Side-chain swaps in an antibody Fv against the copper chaperone CopZ

The target is CopZ from Hansschlegelia beijingensis: MVTLEVSGMVCEGCEKSVRQAITGKDPGAVVTVSRETGRVEAETRLSAEEAASAVAAAGFEARPAAS

The starting Fv is: VH: QVQLQESGPGLVKPSETLSLTCTVSGGSSSIDSYSWGWIRQPPGKGLEWIGSIYFSGSTFYNPSLKSRVTISVDTSKNQFSLKMNSMTAADTAVYYCARLKRPTEDDEPPGSFNPFPYWGQGTLVTVSS VL: QSALTQPPSVSGAPGQRVAISCTGSSADDEIFDNIHWYQQLPRTAPKLLIYGNSNRPSGVPDRFSGSQSGTSASLVITGLQPEDEADYFCQSLDFSRSTHVFGTGTKVTVL

Computed backbone of the complex, before any changes:
């Protein structure tokens, strides 16, 4: 389970794009996006850093959540 | 109205490093509030994305070029730059700097992001011995 | 590899309708949710024409429209005018590679 904090999701399509950023790298990932809180949770083989990088490449600011 | 202007050498020898600068003017916001990109176009051919630097400071590069490309920002000069090592004849192209659009609540329909709405005029870089 | 394929050329008479397709190499239609289109007049920089599949920036005539369905996107020009003769490129983000990809380009000729 990877948890990210994501900002810049100002629109309804943004949730889909954040999910696609992770599933594009790991098609088997299961991604839950909360645009209201900026939390993204993914069951993925990606590390938190890899997932954050993928989301950032789609035009969002993303960081691994503090543990 | 934001304006972008590329500057740098028009001729580079094979194996040398290309350095280009894009000067941003005409806007009311600082350069570190936006995201920027470099795109190139070989003469008579299509467009190829080189890389981008996002307002967060994160950089992303075309994987085919990643090993030899660096993009950076100089906020004091309102400029961002492209450095590309190990140039070959295949790198001859017009090089454009551009600004990325980020999503806003004003978009209709919402959800649009990552186009390049503002481009420089382009600068031809020829790699020749 | 990532590719957005466009027809090399299309043509139409003044006043007519032309359509330009942009088709991805992947069957996954989620990759094509945000297709952008650019017009490039001879010896000039590309100009953003359509973004996010169907949005027109200020100053772009409403005779230009965009849509997306499945793995394909389309730019339609109605009421074709001589000044519309240009190259047109689509663009999208390839989520598997985290790269921006431009289409192969289409030359529109006004007859």
């Amino acid at each position: 389970m990877v948890t990210l904090e994501v900002s810049g999701m100002v629109c309804e399509g943004c949730e889909k794009s954040v999910r696609q950023a992770i599933t594009g790298k790991d098609p088997g990932a299961v991604v839950t996006v909360s645009r209201e809180t900026g939390r993204v949770e993914a069951e993925t083989r990606l590390s938190a850093e890899e997932a954050a990088s993928a989301v950032a490449a789609a035009g969002f600011e993303a960081r691994p959540a503090a543990s | 109205q934001v304006q972008l202007q590329e500057s740098g050498p028009g001729l580079v020898k094979p194996s040398e490093t290309l350095s280009l600068t894009c000067t941003v003017s005409g806007g009311s916001s600082s350069i570190d509030s936006y995201s920027w990109g470099w795109i190139r176009q070989p003469p008579g051919k299509g467009l190829e994305w080189i890389g981008s630097i996002y307002f967060s400071g994160s950089t992303f590069y075309n994987p085919s070029l990643k090993s030899r490309v660096t993009i950076s920002v100089d906020t004091s000069k309102n400029q961002f730059s492209l450095k590309m090592n190990s140039m070959t004849a295949a790198d001859t192209a017009v090089y454009y700097c551009a600004r990325l659009k980020r999503p806003t609540e004003d978009d209709e329909p919402p959800g649009s992001f990552n186009p390049f709405p503002y481009w420089g005029q382009g600068t031809l870089v020829t790699v020749s011995s | 590899q990532s590719a957005l394929t466009q027809p090399p050329s299309v043509s139409g008479a003044p006043g007519q309708r032309v359509a330009i397709s942009c088709t991805g190499s992947s069957a996954d239609d989620e990759i094509f949710d945000n297709i952008h289109w650019y017009q490039q007049l001879p010896r000039t920089a590309p100009k953003l024409l359509i973004y996010g599949n169907s949005n027109r920036p200020s100053g772009v005539p409403d005779r230009f429209s965009g849509s997306q369905s499945g793995t394909s996107a389309s730019l339609v020009i109605t009421g074709l005018q001589p000044e519309d003769e240009a190259d047109y490129f689509c663009q999208s983000l390839d989520f598997s590679r985290s790269t921006h990809v431009f289409g192969t380009g289409t030359k529109v000729t006004v007859l």

The site comprises two helical stretches of CopZ, around Cys14 to Lys25 and Ala54 to Ala58, and the loops bearing Val10, Cys11 and Phe60. It offers small nonpolar side chains and accessible backbone, bordered by Lys16, Lys25 and Glu61.

All structures and changes in binding described here are computed, not measured. Each trial alters the template, meaning the best design so far, and is judged against it. Numbering is sequential along each chain. Binder residues are marked heavy-chain or light-chain, and unmarked residues belong to the target.

Trial 1. Light-chain D33R replaces a CDR-L1 aspartate that forms a salt bridge with Lys16 and a hydrogen bond to Gln20. With this swap, the binder is predicted to bind far less tightly. No reliable pose emerges, plausibly because a long, positive side chain now faces the lysine.

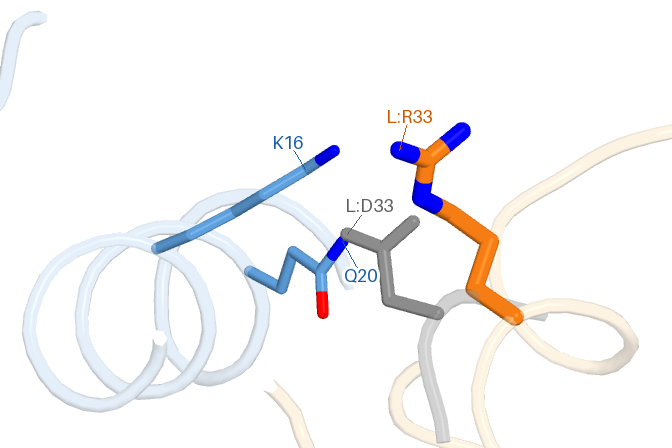
Light-chain D33R beside Lys16 and Gln20, with the old side chain gray, the new one orange and target residues blue. The close-ups each come from a single predicted structure, whose polar contacts are dashed; only those that persist from model to model count as bonds in the text.

Trial 2. Light-chain S98F replaces a CDR-L3 serine that hydrogen-bonds to Lys25. The variant is predicted to rank far below the template, and its placement on CopZ is uncertain. A phenyl ring may be too bulky for this polar edge of the site.

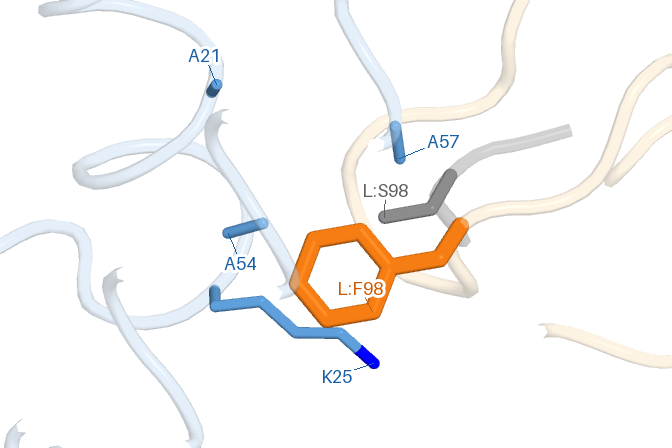
Light-chain S98F with Ala21, Lys25, Ala54 and Ala57.

Trial 3. Light-chain F95W enlarges a CDR-L3 ring that rests on Gln20 and Ala21. In silico, affinity declines relative to the template. The complex cannot be modelled with confidence, but the larger indole may fit poorly against this helix.

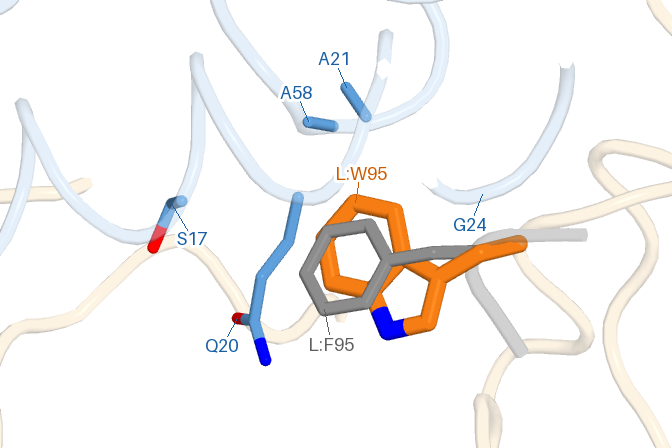
Light-chain F95W among Ser17, Gln20, Ala21, Gly24 and Ala58.

Trial 4. Light-chain E30G removes a CDR-L1 glutamate that only grazes Gln20. The variant is predicted to be a stronger binder and becomes the template. The glycine makes no lasting contact, so the interface does not explain the gain, though the loop may settle more easily.

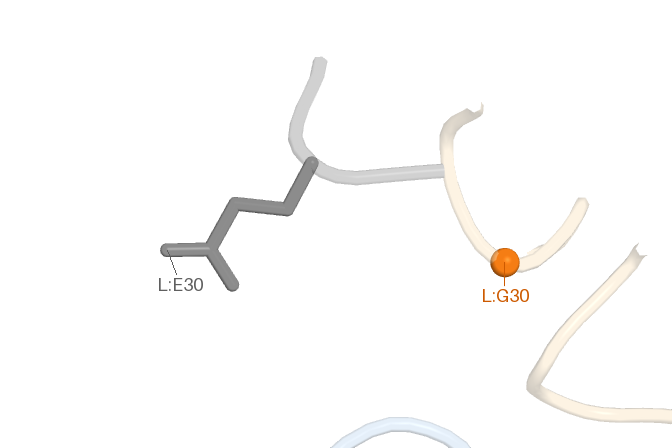
Light-chain E30G, with the old binder superposed on the new pose and no target residue near enough to draw.

Trial 5. Heavy-chain Y54F and T104E are made together. The CDR-H2 tyrosine hydrogen-bonds to the Ala57 backbone and lies against Gly59, while the CDR-H3 threonine touches Gly8 and Phe60. The binder is predicted to bind less tightly. The phenylalanine meets Ala56, Ala57 and Gly59 without a hydrogen bond, and the glutamate merely brushes Gly8 and Val10. Either swap could be responsible.

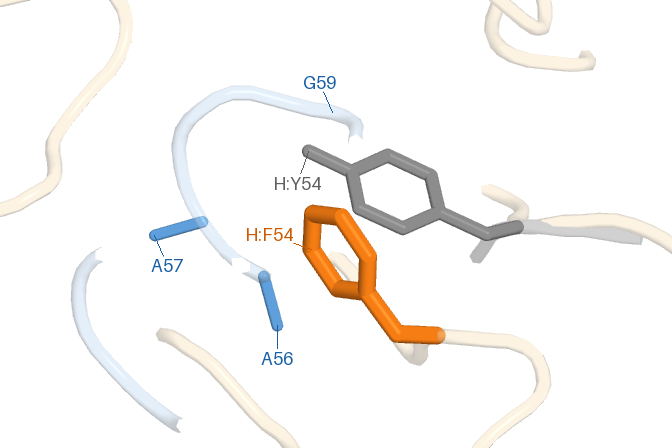
Heavy-chain Y54F with Ala56, Ala57 and Gly59.

Trial 6. Heavy-chain Y54F alone removes the hydroxyl from the tyrosine that bonds to the Ala57 backbone. The variant likely ranks below the template in predicted binding. The ring still lies on Gly59, and heavy-chain Phe113 gains contact with Phe60, which suggests that packing cannot replace the lost hydrogen bond.

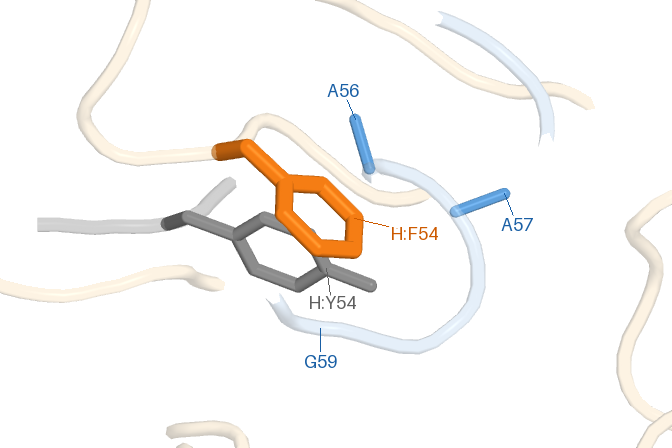
Heavy-chain Y54F near Ala56, Ala57 and Gly59.

Trial 7. Heavy-chain S35Q lengthens a CDR-H1 serine with no stable target contact, and light-chain L93F replaces a CDR-L3 leucine that touches Ala58. Computed affinity improves greatly, and both swaps enter the template. The glutamine hydrogen-bonds to the Ala56 backbone, and the phenylalanine covers Ala57 as well as Ala58. Heavy-chain Tyr54 moves its hydrogen bond from Ala57 to Ala56 and its packing from Gly59 to Glu61. Longer side chains probably fill space that the small alanines leave open, although neither swap can be credited separately.

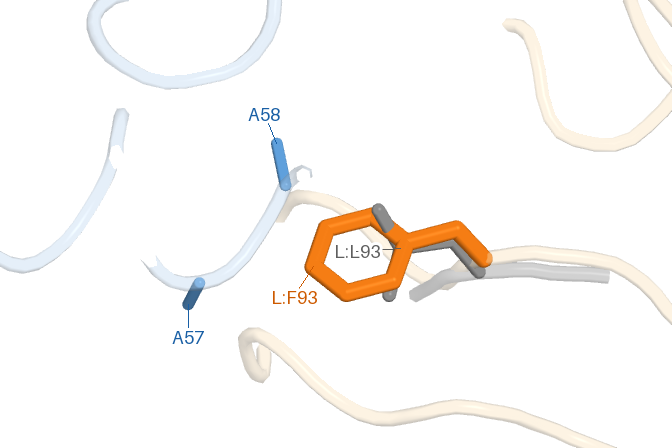
Light-chain L93F against Ala57 and Ala58.

Trial 8. Heavy-chain Y54E replaces the tyrosine that bonds to the Ala56 backbone and leans on Glu61. Light-chain F95Y adds a hydroxyl to the ring lying over Ser17, Gln20 and Ala21. The variant is predicted to be a much weaker binder. The new tyrosine hydrogen-bonds to Ser17, but the glutamate finds no steady partner, the pose shifts, and heavy-chain Gln35 loses its bond. Repulsion from Glu61 may contribute, though the two swaps are not separated.

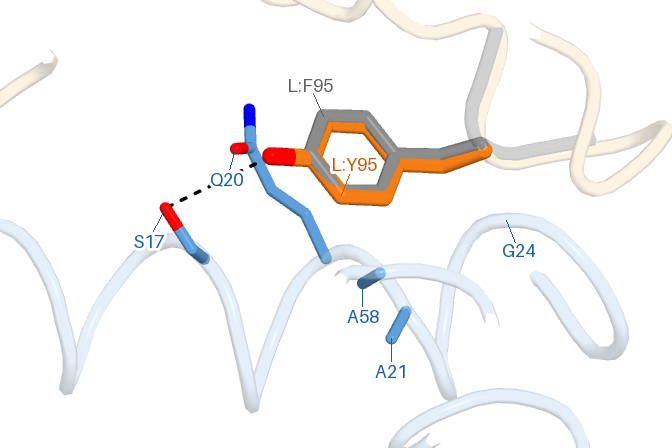
Light-chain F95Y with Ser17, Gln20, Ala21, Gly24 and Ala58.

Trial 9. Heavy-chain F60N replaces a CDR-H2 ring that spans Ser53, Ala56 and Ala57. In the model, the binder appears to bind more tightly, and the swap joins the template. The asparagine touches only Ala57. Elsewhere, heavy-chain Tyr54 gains a hydrogen bond to the Phe60 backbone, heavy-chain Ser56 bonds to Glu61, and heavy-chain Pro103 meets Cys14. Heavy-chain Gln35 loses its bond to Ala56, and light-chain Ser96 and Ser98 release Lys25. The smaller side chain may let the heavy chain sit closer to the target's loops.

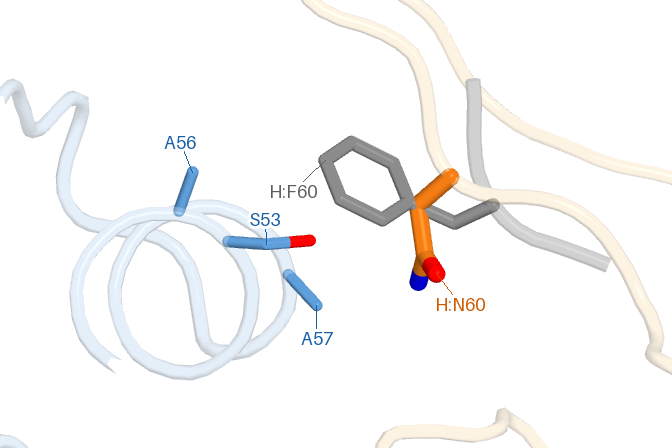
Heavy-chain F60N beside Ser53, Ala56 and Ala57.

Trial 10. Heavy-chain S58I replaces a CDR-H2 serine in faint contact with Ala56. The variant is predicted to rank alongside the template, which is retained. The isoleucine lies against Glu61, and heavy-chain Asn60 reaches Ala56. Nonpolar contact with a charged, probably exposed side chain seems to add little.

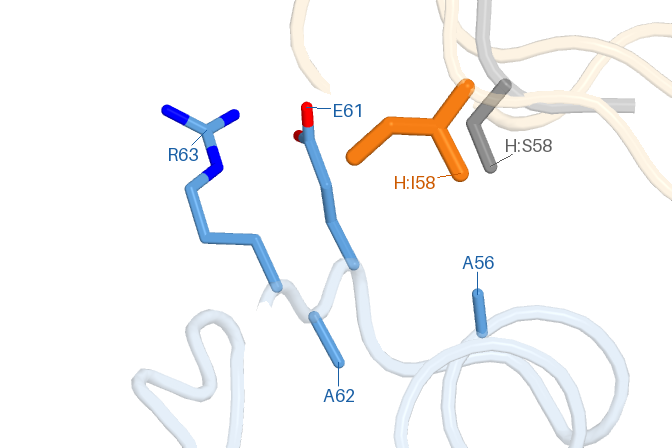
Heavy-chain S58I with Ala56, Glu61, Ala62 and Arg63.

Trial 11. Heavy-chain T104E and P109S both alter CDR-H3, where the threonine skims Val10 and Cys11 and the proline has no persistent target contact. In silico, affinity falls sharply. The glutamate rests on Val10, while the serine remains unengaged. Heavy-chain Tyr54 trades its bond to Ala56 for bonds to the Gly59 and Glu61 backbone. Either the added charge or a looser loop could be the cause.

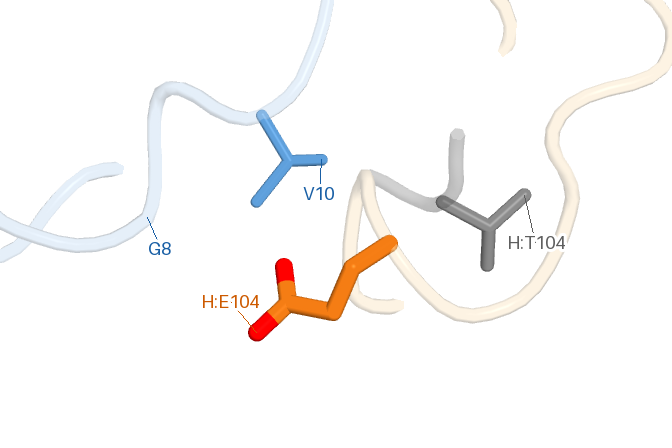
Heavy-chain T104E near Gly8 and Val10.

Trial 12. Heavy-chain P103N replaces a CDR-H3 proline that packs against Cys14 and Phe60. The variant is predicted to be a far weaker binder. The asparagine keeps contact with Phe60 but not Cys14. Proline probably suits this patch because it is both nonpolar and rigid, whereas an amide is costly to shield from water.

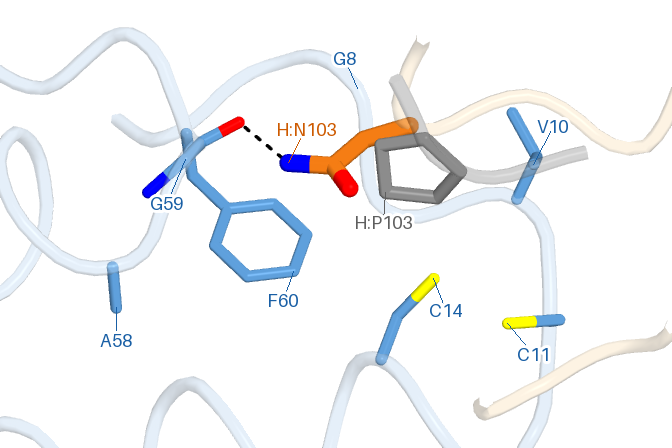
Heavy-chain P103N among Val10, Cys11, Cys14, Phe60 and neighbouring target residues.

Trial 13. Heavy-chain E108Y replaces a CDR-H3 glutamate that has no steady contact with CopZ. With this swap, the binder is predicted to bind much less tightly. The tyrosine is no more engaged, and heavy-chain Phe113 loses contact with Cys11. These contacts hardly explain so large a drop, which may reflect a change in loop shape.

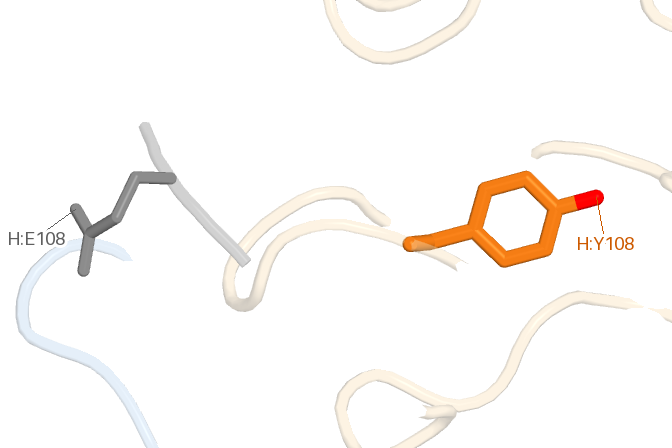
Heavy-chain E108Y, with the old binder overlaid on the new pose and no target residue within drawing range.

Trial 14. Heavy-chain T104E alone replaces the threonine that lightly touches Val10 and Cys11. The variant is expected to rank far below the template as a binder. As in trial 11, the glutamate lies on Val10 and heavy-chain Tyr54 loses its bond to Ala56, so heavy-chain P109S is not needed for a large loss. A carboxylate probably sits poorly beside these nonpolar residues, at least in the present pose.

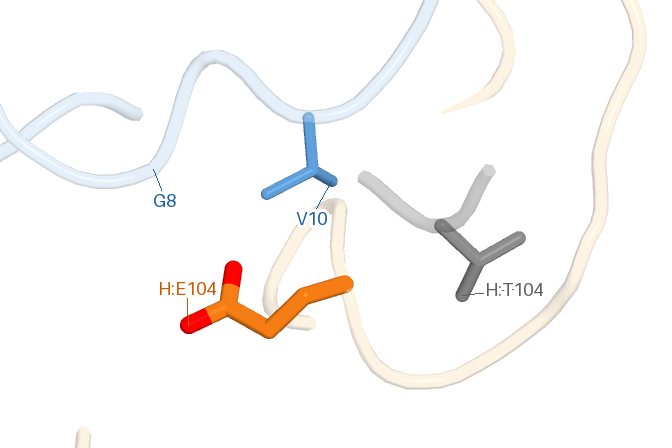
Heavy-chain T104E beside Gly8 and Val10.

Trial 15. Heavy-chain Y54H replaces the tyrosine bonded to the backbone of Ala56 and Phe60, while light-chain F95Y alters the ring on Gln20 and Ala21. Computed affinity declines steeply. The histidine keeps the bond to Phe60 but not to Ala56, and the new tyrosine again bonds to Ser17. Heavy-chain Ser56, Pro103 and Asn114 lose their respective contacts with Glu61, Cys14 and the Ala58 backbone. Histidine may be too short to stand in for tyrosine, but the light-chain swap could share the blame.

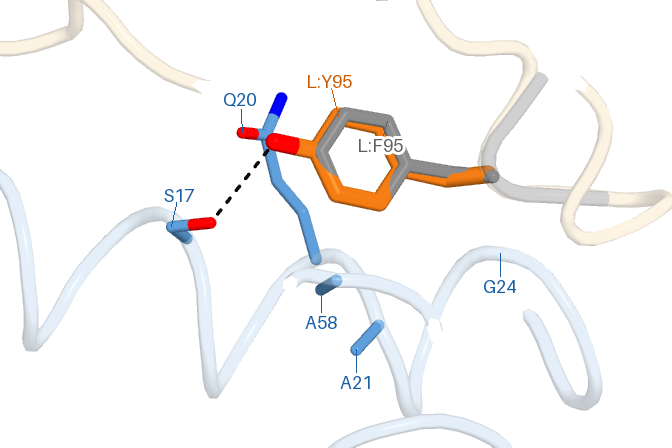
Light-chain F95Y among Ser17, Gln20, Ala21, Gly24 and Ala58.

Trial 16. Heavy-chain S56K replaces the CDR-H2 serine bonded to Glu61, and heavy-chain G111L replaces a CDR-H3 glycine that just reaches Cys11 and Gly13. The variant is predicted to be a much weaker binder. Neither new side chain holds a contact, so the lysine forms no salt bridge with Glu61. The pose shifts, and heavy-chain Tyr54 loses its backbone bonds. Either position may lack room for a larger residue.

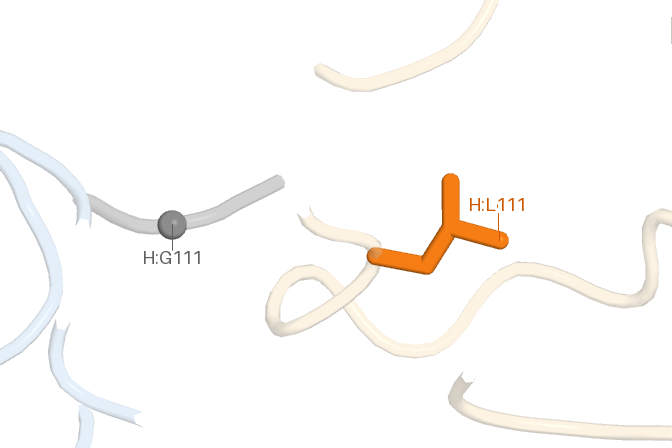
Heavy-chain G111L, with the old binder superposed on the new pose and no target residue close enough to show.

The best design is the template from trial 9, carrying heavy-chain S35Q and F60N and light-chain E30G and L93F. Its interface is modelled with confidence, and it is predicted to bind far better than the starting Fv.

Its sequence is: VH: QVQLQESGPGLVKPSETLSLTCTVSGGSSSIDSYQWGWIRQPPGKGLEWIGSIYFSGSTNYNPSLKSRVTISVDTSKNQFSLKMNSMTAADTAVYYCARLKRPTEDDEPPGSFNPFPYWGQGTLVTVSS VL: QSALTQPPSVSGAPGQRVAISCTGSSADDGIFDNIHWYQQLPRTAPKLLIYGNSNRPSGVPDRFSGSQSGTSASLVITGLQPEDEADYFCQSFDFSRSTHVFGTGTKVTVL

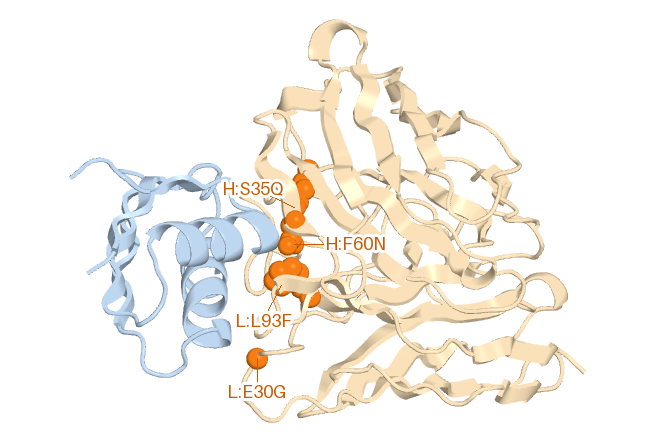
The whole final complex, with the target pale blue, the binder pale orange and side chains that differ from the start as orange spheres.

The predictions favor a binder that hydrogen-bonds to the target's backbone between Ala56 and Phe60 and covers the nearby nonpolar surface. Heavy-chain Tyr54 and Asn114 supply those bonds, and every variant replacing the tyrosine fares worse. Heavy-chain Ser56 provides a small polar partner for Glu61. Heavy-chain Pro103 and Phe113 cover Cys14 and Phe60, while light-chain Phe93 and Phe95 lie over Ala57, Ala58, Gln20 and Ala21. Light-chain Asp33 bonds to Gln20, although its initial salt bridge with Lys16 is absent from the final model.

The predictions also favor asparagine over phenylalanine at heavy-chain 60, glycine over glutamate at light-chain 30, and heavy-chain Gln35 in combination with light-chain Phe93. They disfavor positive charge at light-chain 33, added bulk at light-chain 95 and 98, an amide at heavy-chain 103 and a carboxylate at heavy-chain 104. CDR-H3 appears sensitive even where it does not touch the target, as at heavy-chain Glu108. The hydrogen bond from light-chain Ser98 to Lys25 seems a low priority, since the best design lacks it and several variants with weaker predicted binding regain it.